How does a small helical protein grip a surface where greasy patches lie beside long, charged side chains? It has to cover the nonpolar parts without burying a charge or leaving a polar group unpartnered. That is the problem posed by this largely helical site on the microcin J25-processing protein McjB C-terminal domain-containing protein from Novosphingobium.

Target sequence: MTASLALTRLSRLIAASHSWETARTFKAWSPSEDDKALMATRAQDVLKVMAGKDVTAPMLGAAYAVHLARALDAPIMVVEGTLSVAGEVVADDHGWVMIGPWVADMALFSRAYAPDAPPRLAAHVLRAFGPNKGLFCDAWRRTARLGLGYDPRRVLTEAEVTALVGEATVALRAA

Starting minibinder, 63 residues: MKLTDEQVRDKLIFYDMIIGDKMAQAQIEAVKELFEHLLENTVNEELRAEAARKYAAFLEMVA

Every structure and binding effect described here is predicted by computer, not measured. The binder meets the target with its first two helices and the loop between them. Each round makes one or more swaps in the binder and compares the variant with the incumbent, the best design so far.

Q: What happens with D10N and K22R?

A: The pair is expected to reduce affinity sharply, so the incumbent stays. In helix 1, D10 rests against the target's V49, while loop residue K22 grazes target E158 and T162. One swap removes a negative charge and the other reshapes a positive one, but the variant has no reliable bound structure to show which matters.

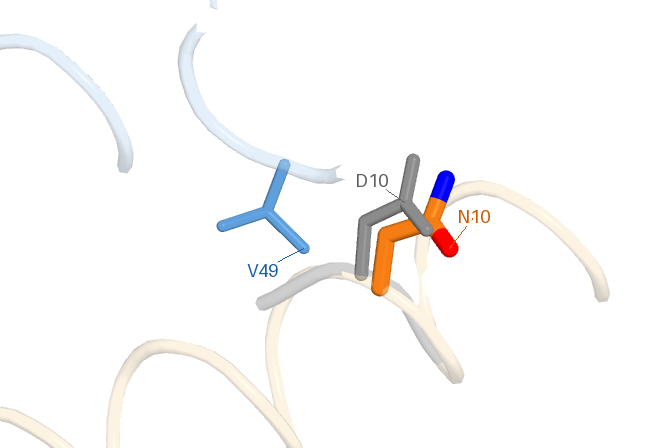
D10N laid onto the incumbent's pose, with the old side chain gray, the new one orange and target V49 blue. These views use one predicted model apiece and draw its polar contacts as dashes; the description keeps to bonds found in a majority of the models.

Q: How do Q7E and I19T fare?

A: Lower affinity is expected, and neither is kept. Position 7 loses its faint touch on target A175. In the loop, T19 retains the backbone hydrogen bond that I19 makes to target R70, so the contacts explain little.

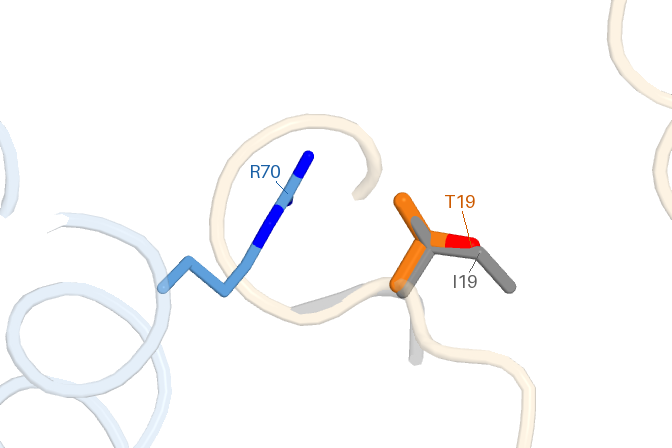
I19T beside target R70.

Q: What about D10Y with L34K?

A: A large drop in affinity is predicted, and the incumbent stands. Tyrosine adds bulk beside target V49, and lysine puts a charge where L34, in helix 2, lies against target T169 and R173. Repulsion from that arginine is plausible, though the variant cannot be placed with confidence.

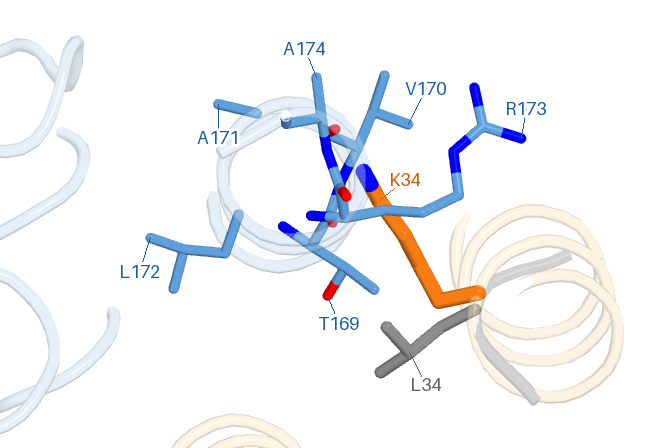
L34K laid onto the incumbent's pose, beside target residues T169 through A174.

Q: What do Q7M and D16K do?

A: They are expected to reduce affinity greatly and are set aside. Q7 hardly reaches the target, whereas D16 has a backbone hydrogen bond with target R70. Reversing the charge near an arginine may be costly, but no dependable pose confirms it.

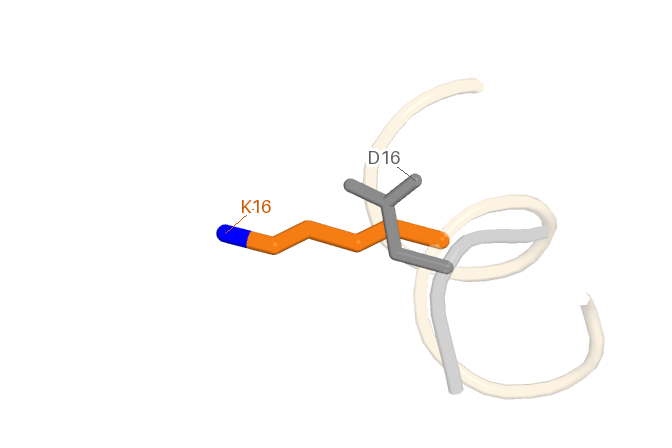
D16K, with no target residue near enough to be drawn.

Q: And K11W with H37Q?

A: Predicted affinity falls steeply, so the incumbent remains. K11 hydrogen-bonds to the backbone of target L172 and lies along target R173, while tryptophan finds no lasting contact. Q37 only brushes R173, where H37 packed. Binder M23 gains contacts as Q27 and A30 lose some, suggesting that helix 2 shifts.

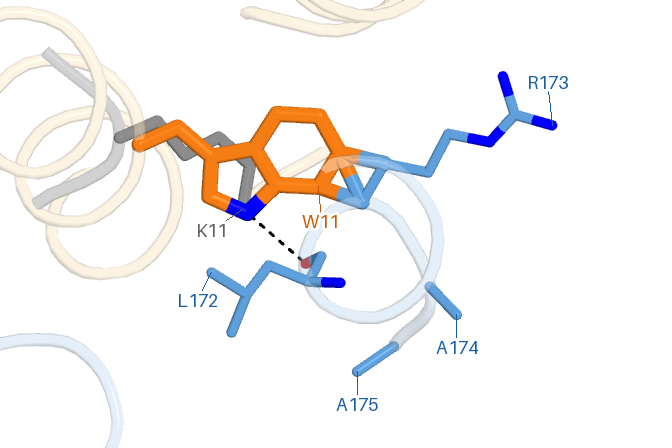
K11W beside target L172, R173, A174 and A175.

Q: What does I13G do alone?

A: It is expected to reduce affinity and is not kept. Glycine gives up the packing against target V49, and binder A30 loses target G166. Glycine's flexibility may also loosen helix 1.

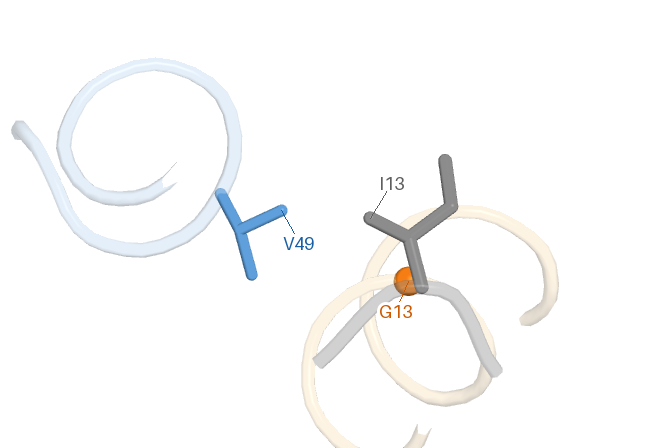
I13G beside target V49.

Q: How do F14N and M17T compare with the incumbent?

A: Much weaker binding is expected, and both are discarded. F14 sits among target V49, M50, A168, T169 and L172, and M17 reaches target D45, V46 and H67. Shorter, polar side chains probably cannot fill those spaces, and no convincing complex emerges.

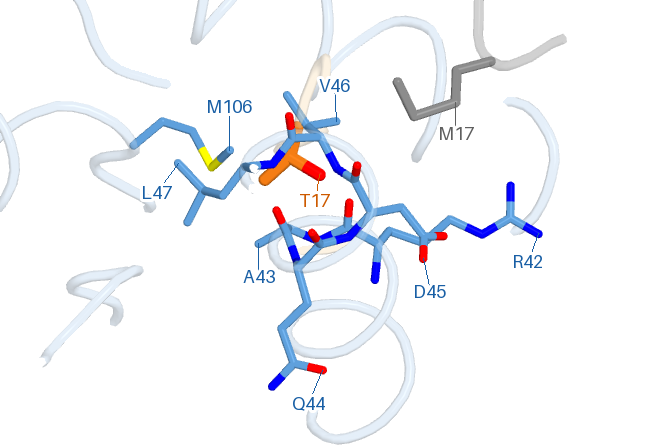
M17T laid onto the incumbent's pose, near target R42 through L47 and M106.

Q: What follows from K22N?

A: This swap is expected to reduce affinity severely, leaving the incumbent in place. K22 only skims target E158 and T162, yet the variant has no trustworthy pose. Lost attraction to E158 or an altered loop might contribute, but such light contacts do not explain so large an effect.

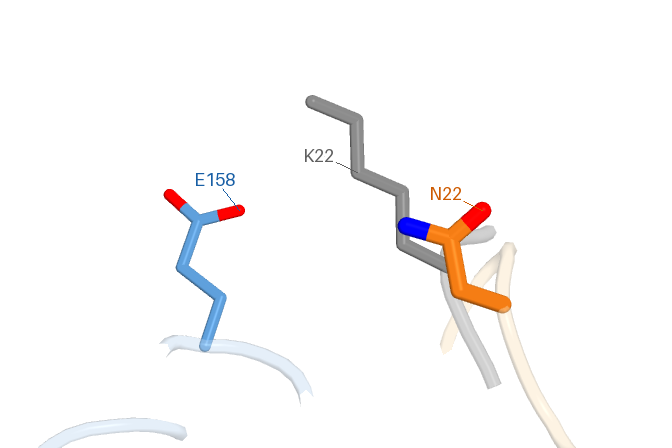
K22N near target E158.

Q: What about I18T together with V31D?

A: The prediction is a large loss of affinity, so the pair is dropped. I18 packs against target A63 and V165, and V31 just reaches target T169. Both swaps make nonpolar positions polar, and burying aspartate can be especially costly. Without a credible pose, the cause stays open.

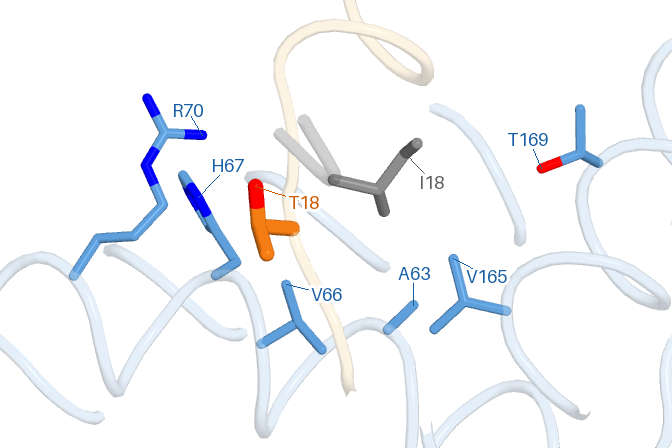
I18T laid onto the incumbent's pose, among target A63, V66, H67, R70, V165 and T169.

Q: How do I19A and E33D fare?

A: They are expected to enhance affinity, and the variant becomes the incumbent. The backbone hydrogen bond from position 19 to target R70 and the salt bridge from position 33 to target R173 both fade to light touches. The contacts therefore do not explain the gain, though a smaller residue may suit the loop.

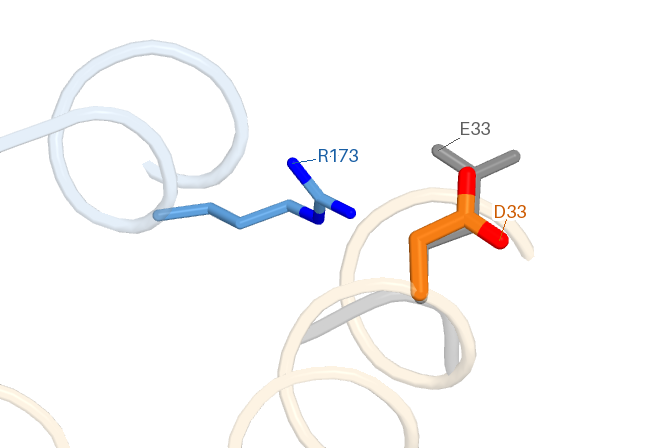
E33D beside target R173.

Q: What happens with I13A and V31T?

A: Predicted affinity rises, and both carry forward. A13 merely grazes target V49, and T31, like valine, hardly touches target T169. Elsewhere, binder D10 gains a salt bridge to target K48 and A24 a backbone hydrogen bond to target T162, while K11 and Q27 lose some packing. Alanine, unlike glycine, may trim position 13 while preserving the helix, but neither swap is tested alone.

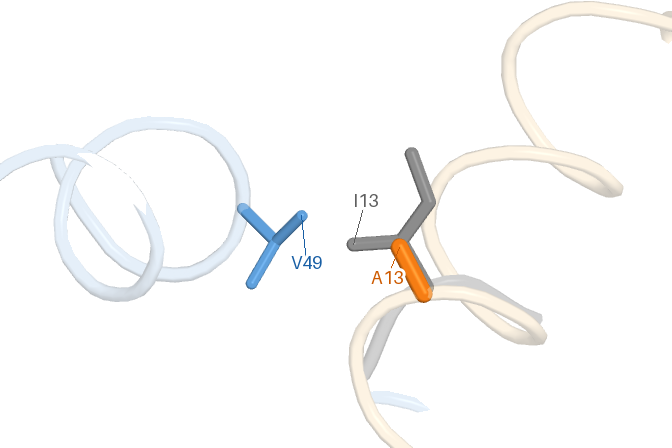
I13A beside target V49.

Q: What does I18T do by itself?

A: It is expected to enhance affinity and joins the incumbent. Threonine still packs against target A63 and V165, and its smaller size may let neighbors settle. Binder K11, F14 and A24 gain packing on target R173, V165 and A163 respectively, although D33 loses a backbone hydrogen bond to R173. This points to V31D as the earlier problem, with the caveat that the background has changed.

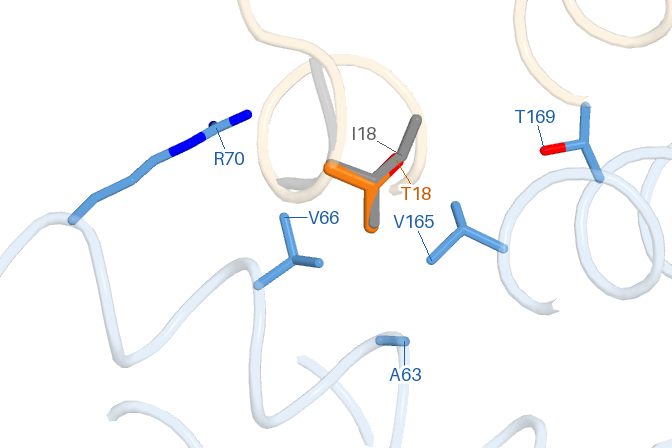
I18T among target A63, V66, R70, V165 and T169.

Q: And D10N with Q27Y?

A: Affinity is expected to fall sharply, so neither stays. D10 rests on target V49, and Q27 fits against target T162, V165 and G166. A tyrosine ring may crowd that helix face, but the pose is uncertain, and D10N has appeared in a losing pair before.

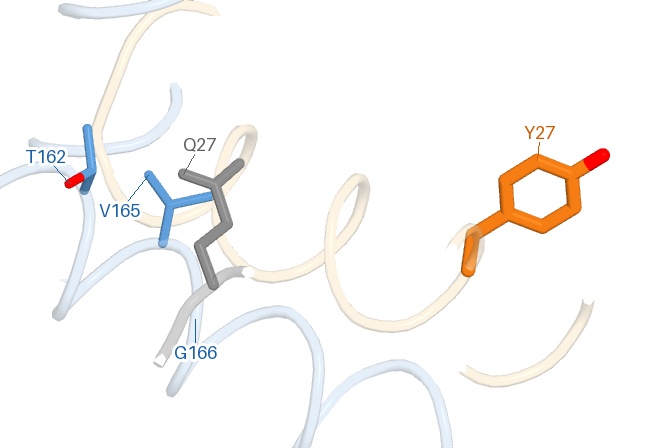
Q27Y laid onto the incumbent's pose, against target T162, V165 and G166.

Q: What do D16E and A30V bring?

A: They are expected to reduce affinity, and the incumbent holds. E16 keeps the backbone hydrogen bond with target R70, and V30 adds target V170 to its contacts with G166 and T169. However, binder A24 loses its hold on target T162 and A163, perhaps because valine props helix 2 away.

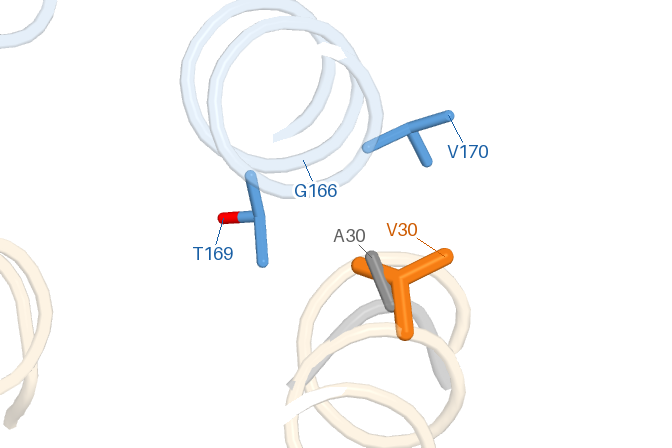
A30V against target G166, T169 and V170.

Q: How does A19T fare?

A: A steep decline in affinity is predicted, so alanine stays. In the incumbent, A19 has a backbone hydrogen bond with target R70, while the variant finds no reliable placement. Threonine and isoleucine both branch next to the backbone, which this loop may tolerate poorly.

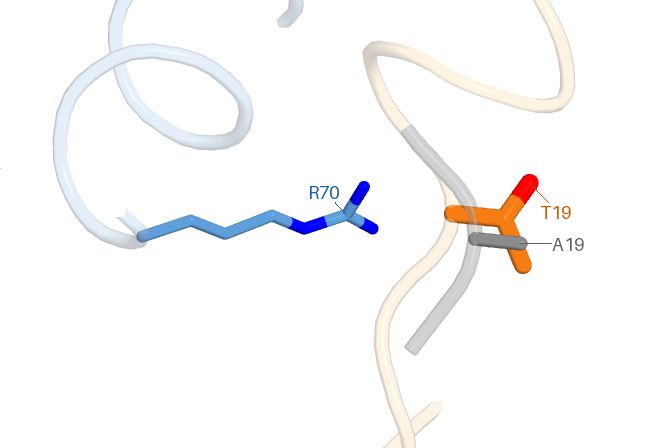
A19T laid onto the incumbent's pose, beside target R70.

Q: What about A26I with Q27H?

A: Together they are expected to reduce affinity greatly and are set aside. Position 26 loses its light touch on target A163 and G166, and H27 keeps G166 but gives up T162 and V165. Binder K11, F14 and T18 also lose packing, suggesting that the disturbance spreads to helix 1.

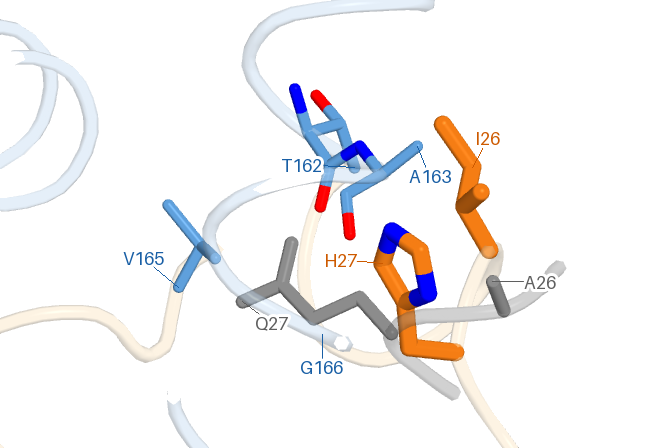
Q27H and A26I beside target T162, A163, V165 and G166.

Q: What happens with Q27V and L34W?

A: Far lower affinity is expected, and neither is adopted. The shorter V27 misses target V165, while W34 adds target L172 to T169 and R173. Binder K11 gains a hydrogen bond to the backbone of R173, but F14 loses V165 and A24 loses its bond to target T162. Added contact at one end may unseat the other.

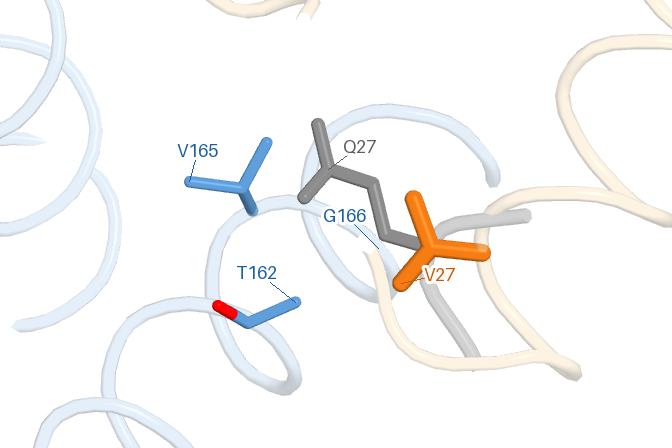
Q27V against target T162, V165 and G166.

Q: How do M17S and A24N fare?

A: They are expected to reduce affinity substantially, so the incumbent remains. S17 has backbone hydrogen bonds with target H67 and R70 but loses methionine's packing on D45, V46 and V49. N24 still touches target T162, yet loses the hydrogen bond there and the contact with A163. A new polar bond apparently cannot repay these losses.

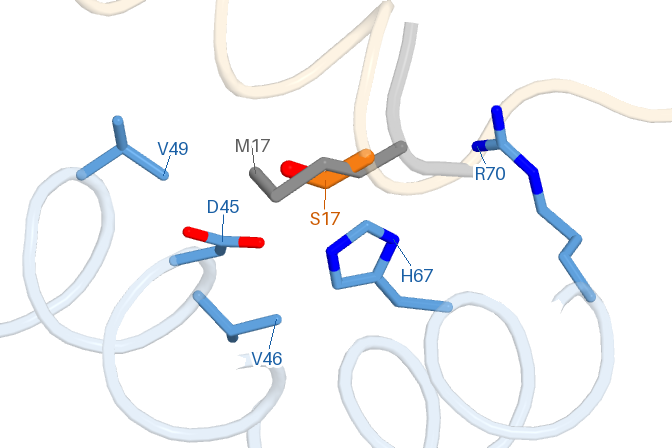
M17S among target D45, V46, V49, H67 and R70.

Q: What does L34D do?

A: Predicted affinity drops heavily, and leucine stays. Aspartate only brushes target T169 and R173, where leucine packs. Binder D33 gains a salt bridge to R173 and A30 reaches target V170, but K11 and F14 lose contacts. Position 34 seems to need nonpolar bulk more than a charge opposite to the arginine's.

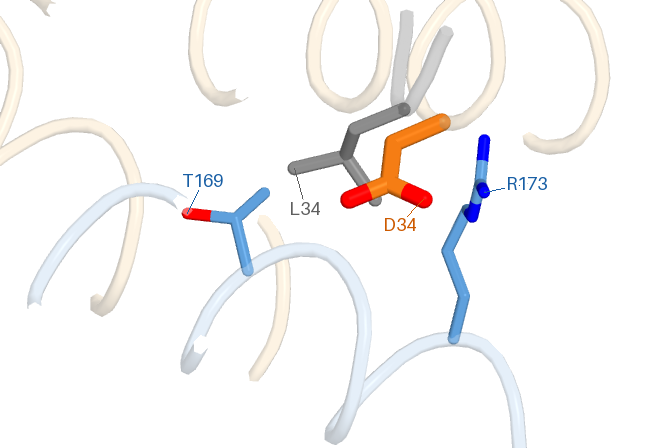
L34D beside target T169 and R173.

The best design overall carries I13A, I18T, I19A, V31T and E33D, and is expected to bind far more strongly than the start, with a confidently modelled interface.

Final sequence: MKLTDEQVRDKLAFYDMTAGDKMAQAQIEATKDLFEHLLENTVNEELRAEAARKYAAFLEMVA

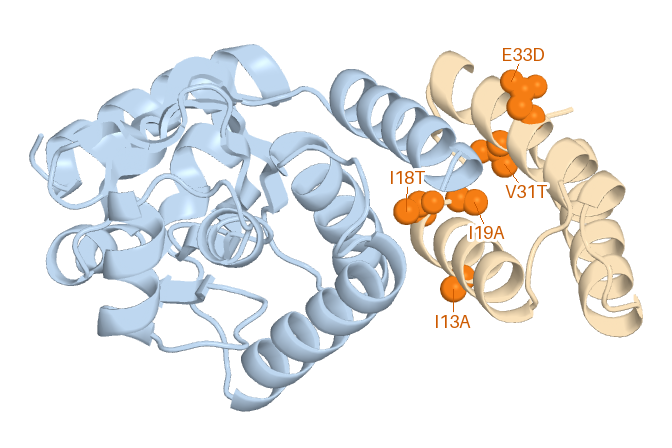
The final complex, with the target pale blue, the binder pale orange and side chains that differ from the start as orange spheres.

The predictions favor large nonpolar side chains on binder helix 1, with F14 between target V49 and L172 and M17 reaching V46 and H67. Beside them, a modest T18 covers target A63 and V165, D10 rests on V49, and K11 bonds to the target backbone at L172 and A175. Alanine suits binder positions 13, 19, 24 and 30, in a design with backbone hydrogen bonds to target R70 and T162. On helix 2, the favored arrangement has Q27 against target T162, V165 and G166, with L34 and H37 along R173.

Single swaps argue against glycine at binder position 13, threonine at 19, asparagine at 22 and aspartate at 34. Paired swaps warn, less firmly, against short polar residues at 14 and 17, positive charge at 16 or 34, aspartate at 31, extra bulk at 30 and replacing Q27.